A tryptophan at the very end of the target chain marks this binding site, a surface made largely of loops and strands on a CENP-V/GFA domain-containing protein. The binder is a 70-residue minibinder that meets it with two helices and the loop between them.

Target sequence: MAIKGSCHCKATMFEVSEAPQTVTQCTCSFCSKRGSLWAYYTPSQFKLVTPLKNVSFYQWGSKTVKHGFCATCGCGTFTETPDWSTGEPDFDNPKISVNARLFDDFDLDKVEVVVIDGKNLW

Starting binder sequence: NLRARMDRAARRLYRRALERLYGPDIGIPPAAKEAINRIIRRMSERELKRLLYRLAREAGVSLRRLRWLQ

Predicted starting complex, target first:
């Protein structure tokens, strides 16, 4: 079942091909200050509906991750990462992490939250 | 608890090894943390000891810092 998402100002809108079964909350500085709840998708499951230029990207340190946010209203939107399923980054097989807080007509209160203690354990 | 100490050490050494490969102040994404946690959680104590020694070598950390495993 496809899910639509949008930022506050609607300049950034996207679709994912299915509802998430869980969302992830990371306690690290970046994730906690943004309040992001992560849902993970392949590129084929994700479609940016509005122009890419409406999204700005933030990187830091090693710059292995591009964190998208709406250039107009600042909402954290989606993030492109390498595939880490093996424990090492596969830059040839990117994945999309979506901020599930932006999902429209979607009840986050009914979705299991997996907490990762990025602040203290990483 | 020994297992808990091993788990914490593995994540810290894993981060140091990644920083050595990809640069300082690496931003490990949540998906990566989840994957690494799952890999470590499924390991036996013996497997995790071997991983700890391997990660210490890759991270450039003295094996004397792992004497508590013996």
């Amino acid at each position: 079942m496809a899910i639509k998402g949008s930022c506050h100002c609607k300049a950034t809108m996207f679709e994912v091909s299915e509802a998430p079964q869980t969302v992830t909350q990371c306690t690290c500085s970046f994730c906690s200050k943004r309040g992001s709840l992560w849902a993970y998708y392949t590129p084929s499951q994700f479609k940016l509906v509005t122009p890419l230029k409406n999204v700005s990207f933030y990187q830091w340190g090693s710059k292995t991750v591009k964190h998208g946010f709406c250039a107009t209203c600042g909402c954290g939107t989606f993030t492109e990462t390498p595939d880490w399923s093996t424990g090492e980054p596969d830059f040839d097989n990117p994945k999309i992490s979506v901020n599930a807080r932006l999902f429209d007509d979607f009840d986050l209160d009914k979705v299991e939250v997996v907490v990762i203690d990025g602040k203290n354990l990483w | 608890n020994l297992r808990a100490r091993m788990d914490r050490a593995a994540r810290r050494l894993y981060r140091r090894a990644l920083e050595r490969l990809y640069g300082p102040d690496i931003g490990i994404p949540p998906a990566a943390k989840e994957a690494i946690n799952r890999i470590i959680r499924r390991m036996s104590e013996r497997e995790l000891k071997r991983l700890l020694y391997r990660l210490a070598r890759e991270a450039g950390v003295s094996l004397r810092r792992l004497r508590w495993l013996q």

All structures and effects on binding described here are computed, so they are plausible estimates rather than measurements. Each variant carries substitutions in the binder and is compared with the best design so far, initially the starting sequence.

What does R15E, a charge reversal in the first helix, do to binding?

Prediction: It is computed to be unfavorable. Binder R15 donates a hydrogen bond to the backbone of the target's terminal W122, which glutamate cannot do. An acid might also be repelled by the chain's terminal carboxylate, though the variant has no reliable bound structure to show this.

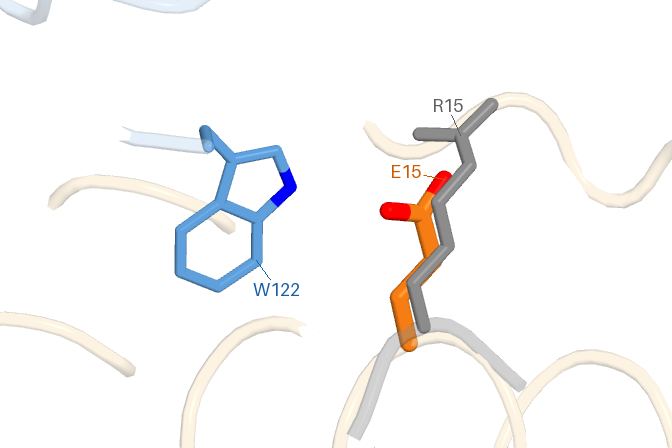
R15E beside target W122, with the old side chain in gray, the new one in orange and the target in blue. Throughout, dashed lines are the polar contacts of just the one model drawn; the text follows the consensus of the predictions, so the two can differ.

How does the binder fare with D25A in its connecting loop?

Prediction: Predicted binding is greatly reduced. Binder D25 rests against target G61, and with alanine the binder cannot be placed with confidence. That modest contact hardly explains so large a loss; aspartate may also help shape the loop.

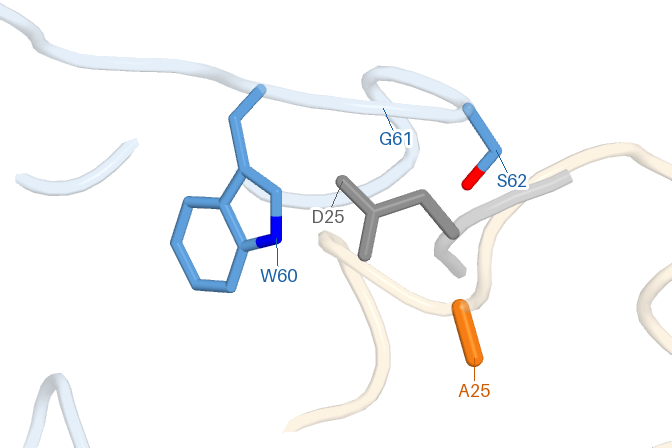
D25A laid onto the earlier design's pose, near target W60, G61 and S62.

What if the same position takes a larger hydrophobic side chain, D25L?

Prediction: This is predicted to impair binding, though less severely than alanine. No dependable model shows whether leucine keeps the contact with target G61. Both nonpolar replacements fall short, suggesting that aspartate's polarity or backbone preferences matter here.

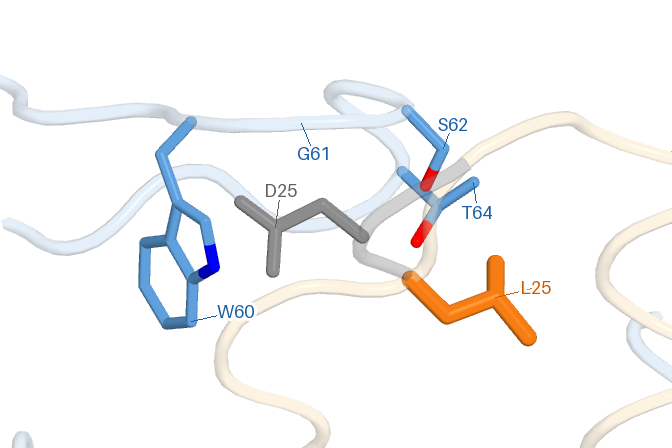
D25L laid onto the earlier design's pose, with target W60, G61, S62 and T64.

What follows from R11P/K33P, which puts a proline in each interface helix?

Prediction: The pair is predicted to be very harmful. Binder R11 lies against target L121 and W122, while binder K33 reaches target C26, I116, G118 and W122. The variant yields no convincing complex. Proline lacks the backbone hydrogen a helix needs, so helix distortion is a likely cause, at either position or both.

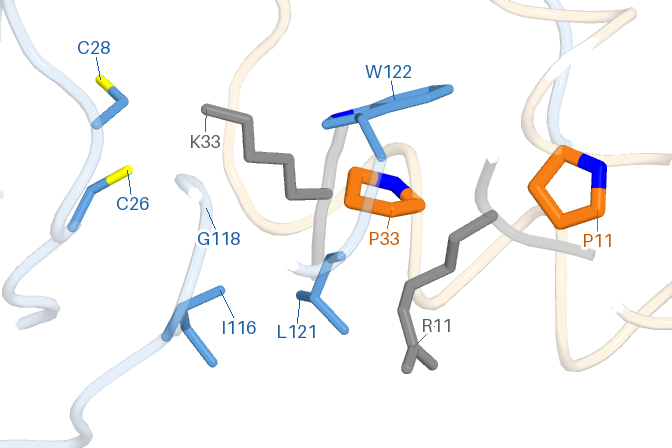
R11P and K33P among target C26, C28, I116, G118, L121 and W122.

How does Y22N/I28W, removing a ring from the first helix and adding one to the loop, compare?

Prediction: It comes out far behind in the prediction. Binder Y22 nestles against target P89 and F91, and binder I28 against target W122; the variant's arrangement is uncertain. Asparagine may offer too little nonpolar surface and tryptophan too much bulk, but their effects cannot be separated.

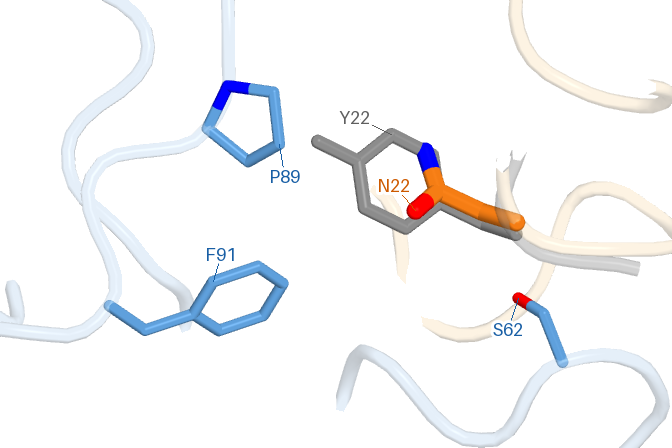
Y22N laid onto the earlier design's pose, near target S62, P89 and F91.

What is the effect of enlarging neighboring alanines in the second helix with A31I/A32M?

Prediction: Predicted binding is essentially unchanged. Binder I31 keeps the backbone hydrogen bond and packing with target Y40 and also reaches target T81 and K95. Binder M32 touches target W84, as alanine does. Contacts shift elsewhere, with binder R8 and R11 leaving target L121, so gains and losses may cancel. The alanines stay.

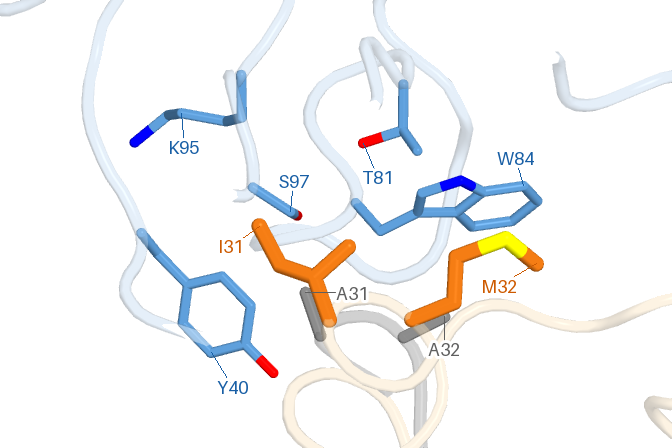
A31I and A32M with target Y40, T81, W84, K95 and S97.

What happens with Y22V alone in the first helix?

Prediction: Valine is computed to be strongly unfavorable. The tyrosine ring that meets target P89 and F91 is gone, and no trustworthy pose remains. Hydrophobicity alone seems insufficient: valine probably lacks the reach, and its branching suits a helix poorly.

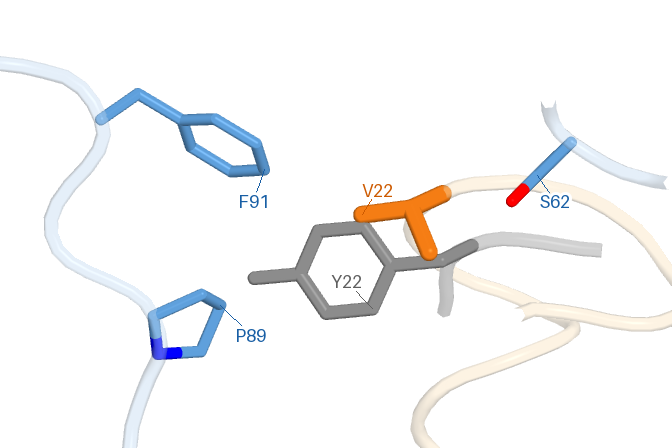
Y22V near target S62, P89 and F91.

How does G27D, giving a loop glycine an acidic side chain, affect binding?

Prediction: Predicted binding is greatly improved. Binder G27 only grazes target W60, S62, T64 and V65. Aspartate settles against target W60 and V65, hydrogen-bonds to target H67, and makes a backbone hydrogen bond with target S62. It appears to fill an underused space while supplying a partner for the histidine. G27D is carried forward.

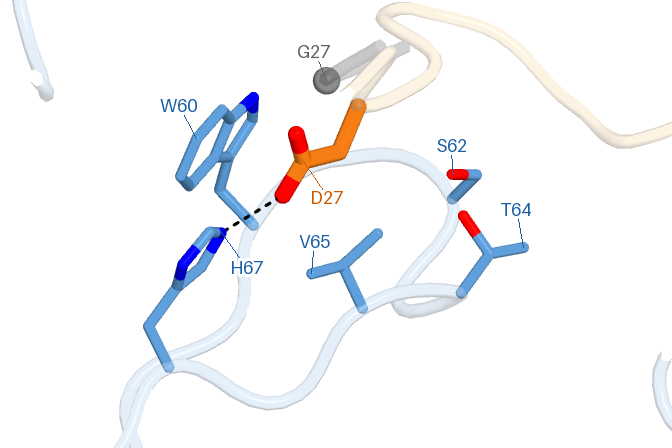
G27D among target W60, S62, T64, V65 and H67.

What comes of making isoleucines in the loop and second helix polar, with I26H/I36S?

Prediction: The combination is predicted to impair binding severely. Binder I26 leans on target S62, whereas histidine only brushes target W60 and S62. Binder S36 still meets target W122, but with a smaller side chain. Poorer nonpolar packing at either position could account for the drop.

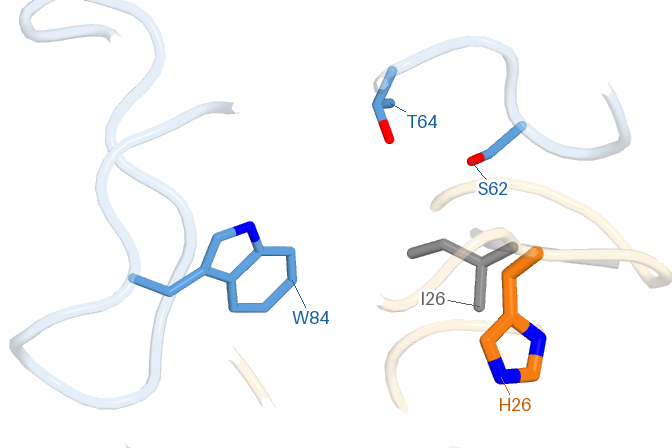
I26H near target S62, T64 and W84.

Where does Y14W/K33V, with a substitution in each interface helix, rank?

Prediction: It comes out ahead in the prediction. Like tyrosine, binder W14 touches target G87 and hydrogen-bonds to its backbone. Binder V33 keeps contact with target I116 and W122 but gives up C26 and G118, while binder R15 now rests on target W122. Valine may suit these nonpolar neighbors better than lysine, although neither substitution can be credited alone. Both join G27D in the best design so far.

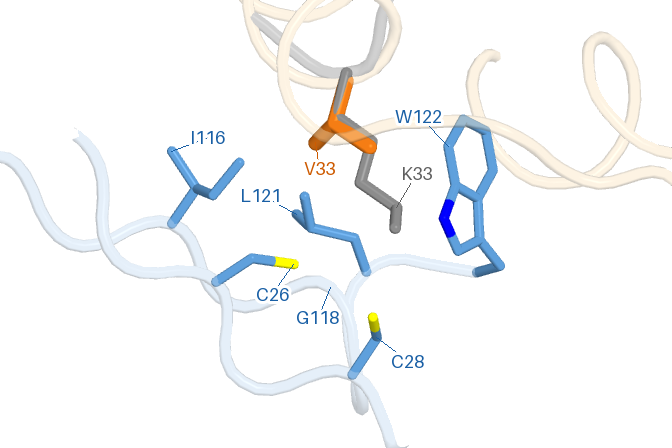
K33V with target C26, C28, I116, G118, L121 and W122.

What do the branched side chains of Y22I/D27T do in the first helix and loop?

Prediction: Together they are predicted to be very harmful. They replace the ring lying against target P89 and F91 and the carboxylate bonded to target H67, leaving no credible bound model. Isoleucine may share valine's shortcomings at binder position 22, while threonine's part is unresolved.

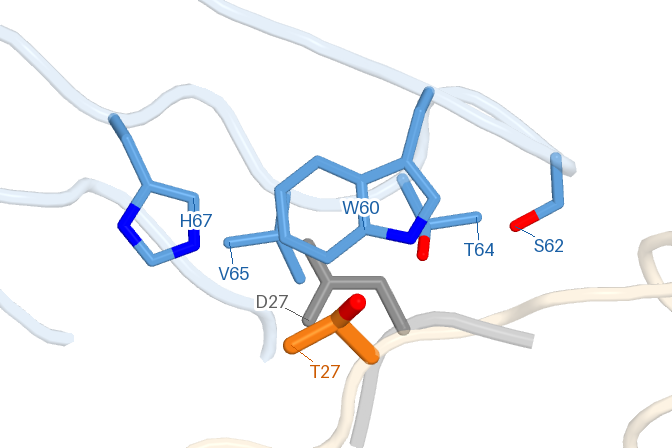
D27T among target W60, S62, T64, V65 and H67.

How does D25Y/E34S, removing acids from the loop and second helix, turn out?

Prediction: Predicted binding is reduced. Binder Y25 trades contact with target G61 for a backbone-to-backbone hydrogen bond with target S62. Binder E34 hydrogen-bonds to target T24 and Y40, but serine merely skims target I116, and binder A31 also loses its bond to target Y40. Serine is probably too short for this polar network, though the loop change may contribute.

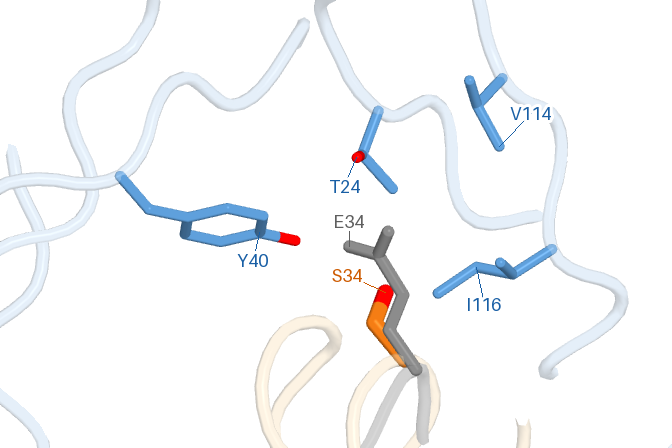
E34S with target T24, Y40, V114 and I116.

How does the second helix respond to A32S/I39V, which adds a hydroxyl and trims a methyl group?

Prediction: This variant falls far behind in the prediction. Binder A32 sits against target W84 and binder I39 against target T86, but the new side chains cannot be placed reliably. A hydroxyl may be unwelcome beside the tryptophan ring, and both replacements favor a helix less than the originals. The contacts alone do not explain the size of the loss.

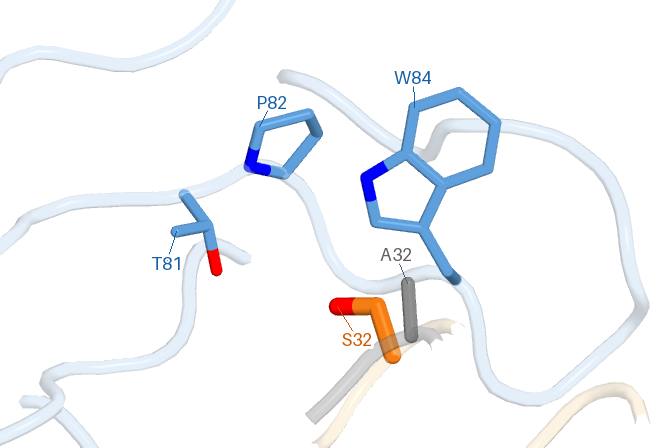
A32S near target T81, P82 and W84.

What if D27Q/A31D moves a negative charge from the loop to the second helix?

Prediction: The move is computed to be unfavorable. Binder Q27 still contacts target W60, S62 and V65, but its side chain bonds to the W60 backbone in place of target H67. Binder D31 stays against target Y40 without alanine's backbone hydrogen bond. Either missing bond could matter, as could the packing lost by binder R11, I26 and P29.

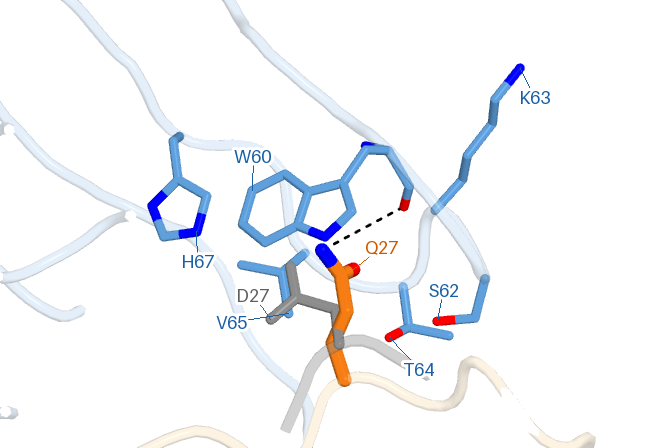
D27Q among target W60, S62, K63, T64, V65 and H67.

What results from L21K, which places a positive charge near the end of the first helix?

Prediction: Lysine is predicted to improve binding. Binder L21 has no consistent contact with the target, whereas K21 forms a salt bridge with target E88. Binder L18 also comes against E88, binder R12 bonds to the backbone of target W122, and binder D27 gains a backbone hydrogen bond with target T64, although binder P29 leaves target T81. The charge pair plausibly steadies this edge of the interface. L21K becomes part of the best design so far.

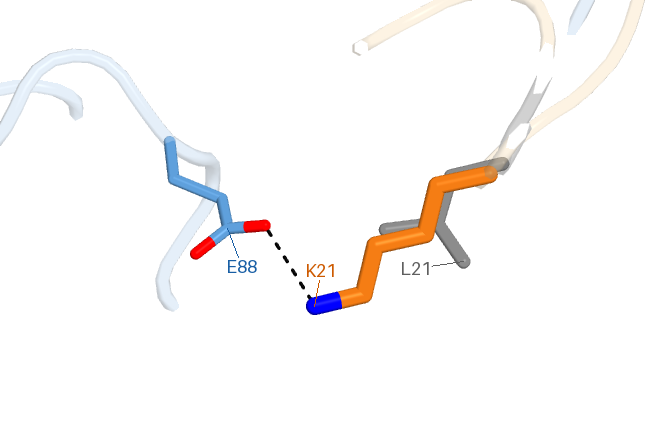
L21K beside target E88.

What difference does I39L, shifting a side chain's branch point in the second helix, make?

Prediction: It is predicted to be harmless, with no clear benefit. Leucine lies against target T86 just as isoleucine does, so this position seems to accept either shape. Elsewhere, binder V33 gains contact with target W122 while binder Y22 loses it with target F91, among other shifts that appear to balance. Isoleucine is retained.

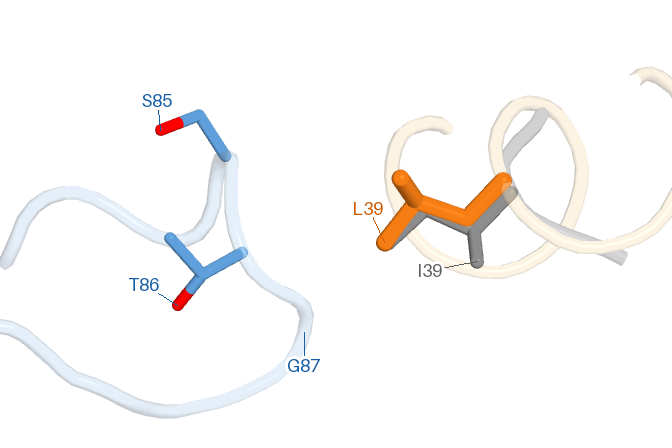
I39L with target S85, T86 and G87.

How does an aromatic ring in the loop, D27F, compare with aspartate?

Prediction: Predicted binding is sharply reduced. Phenylalanine touches target C31, W60, V65 and H67, but the hydrogen bond to H67 and the backbone bonds with target S62 and T64 disappear. Binder P29 and E34 also lose some packing. The ring probably crowds the loop out of position, and its nonpolar surface seems a poor trade for those bonds.

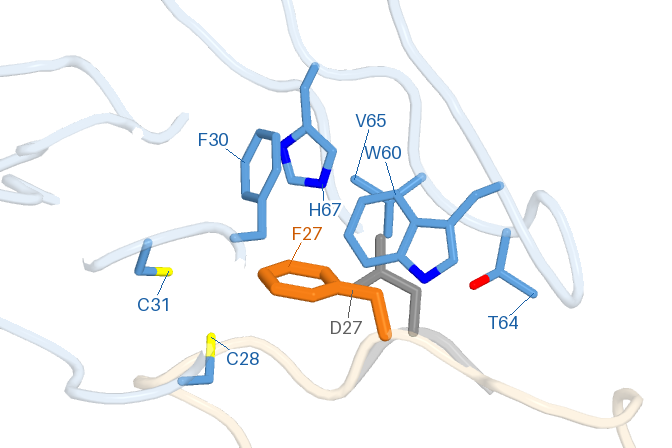
D27F among target C28, F30, C31, W60, T64, V65 and H67.

What does V33E, adding an acid to the second helix, bring?

Prediction: It is predicted to be harmful. Glutamate still meets target I116, but binder R11 loses its hydrogen bond and packing with target L121, and binder R12 its bond to target W122. A carboxylate may sit poorly beside this nonpolar patch and the nearby chain terminus, loosening the hold on the target's tail.

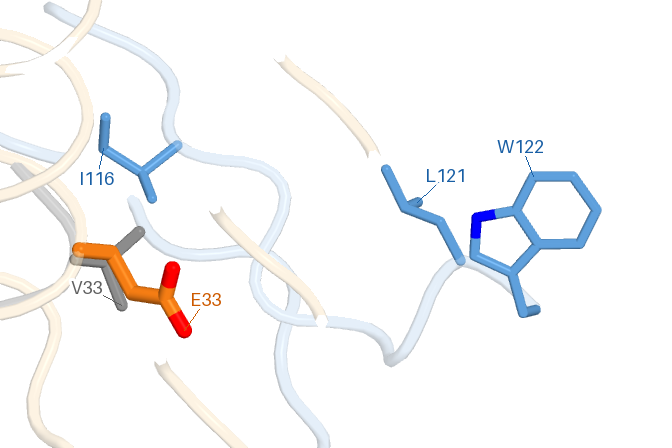
V33E with target I116, L121 and W122.

What happens when P24D exchanges a loop proline for aspartate?

Prediction: The exchange is computed to be about neutral. Either residue only brushes target G61 and S62, so this position appears peripheral, and proline's rigidity seems dispensable. The substitution is not carried forward.

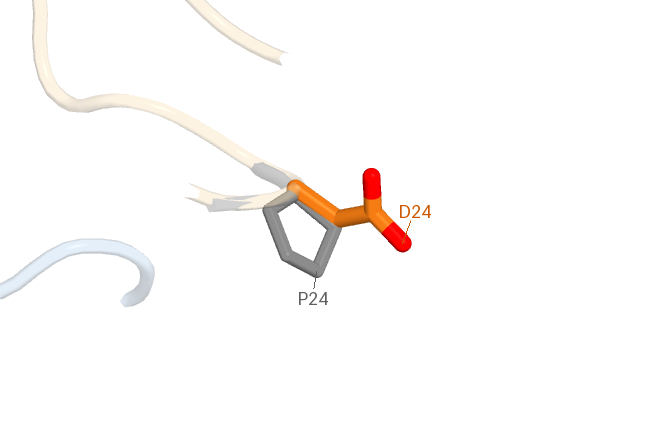
P24D in the binder's loop, with no target residue close enough to be drawn.

The best design overall carries Y14W/L21K/G27D/K33V. It comes out far ahead of the starting sequence in the prediction, and its interface is modelled with confidence.

Final binder sequence: NLRARMDRAARRLWRRALERKYGPDIDIPPAAVEAINRIIRRMSERELKRLLYRLAREAGVSLRRLRWLQ

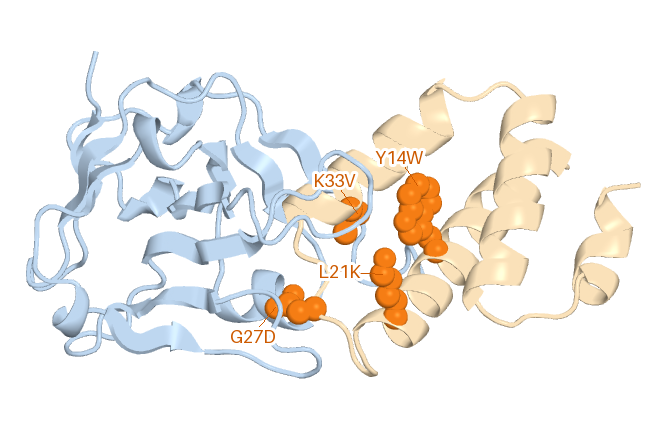
The whole final complex, with the target in pale blue, the binder in pale orange and the side chains that differ from the start as orange spheres.

Against this target, the predictions favor a binder whose loop fits closely along target W60 to H67. Aspartate at binder position 27 brings the largest predicted gain, packing against target W60 and V65 while bonding to H67. Aspartate is also preferred to alanine or leucine at binder position 25. In the first helix, the favored side chains are tyrosine at 22 for target P89 and F91, lysine at 21 for target E88, and arginines at 11, 12 and 15 around the target's terminal W122. Tryptophan at binder position 14 meets target G87, though its benefit is predicted only together with K33V.

In the binder's second helix, the predictions favor nonpolar side chains at 31, 32, 33, 36 and 39, with some latitude in shape at 31, 32 and 39, and a glutamate at 34 that reaches target T24 and Y40. Several of these preferences rest on paired substitutions and are less certain. The predictions argue against adding prolines within the helices, placing acids at binder positions 15 or 33, shrinking the ring at 22, or trading the hydrogen bonds at 27 for hydrophobic bulk.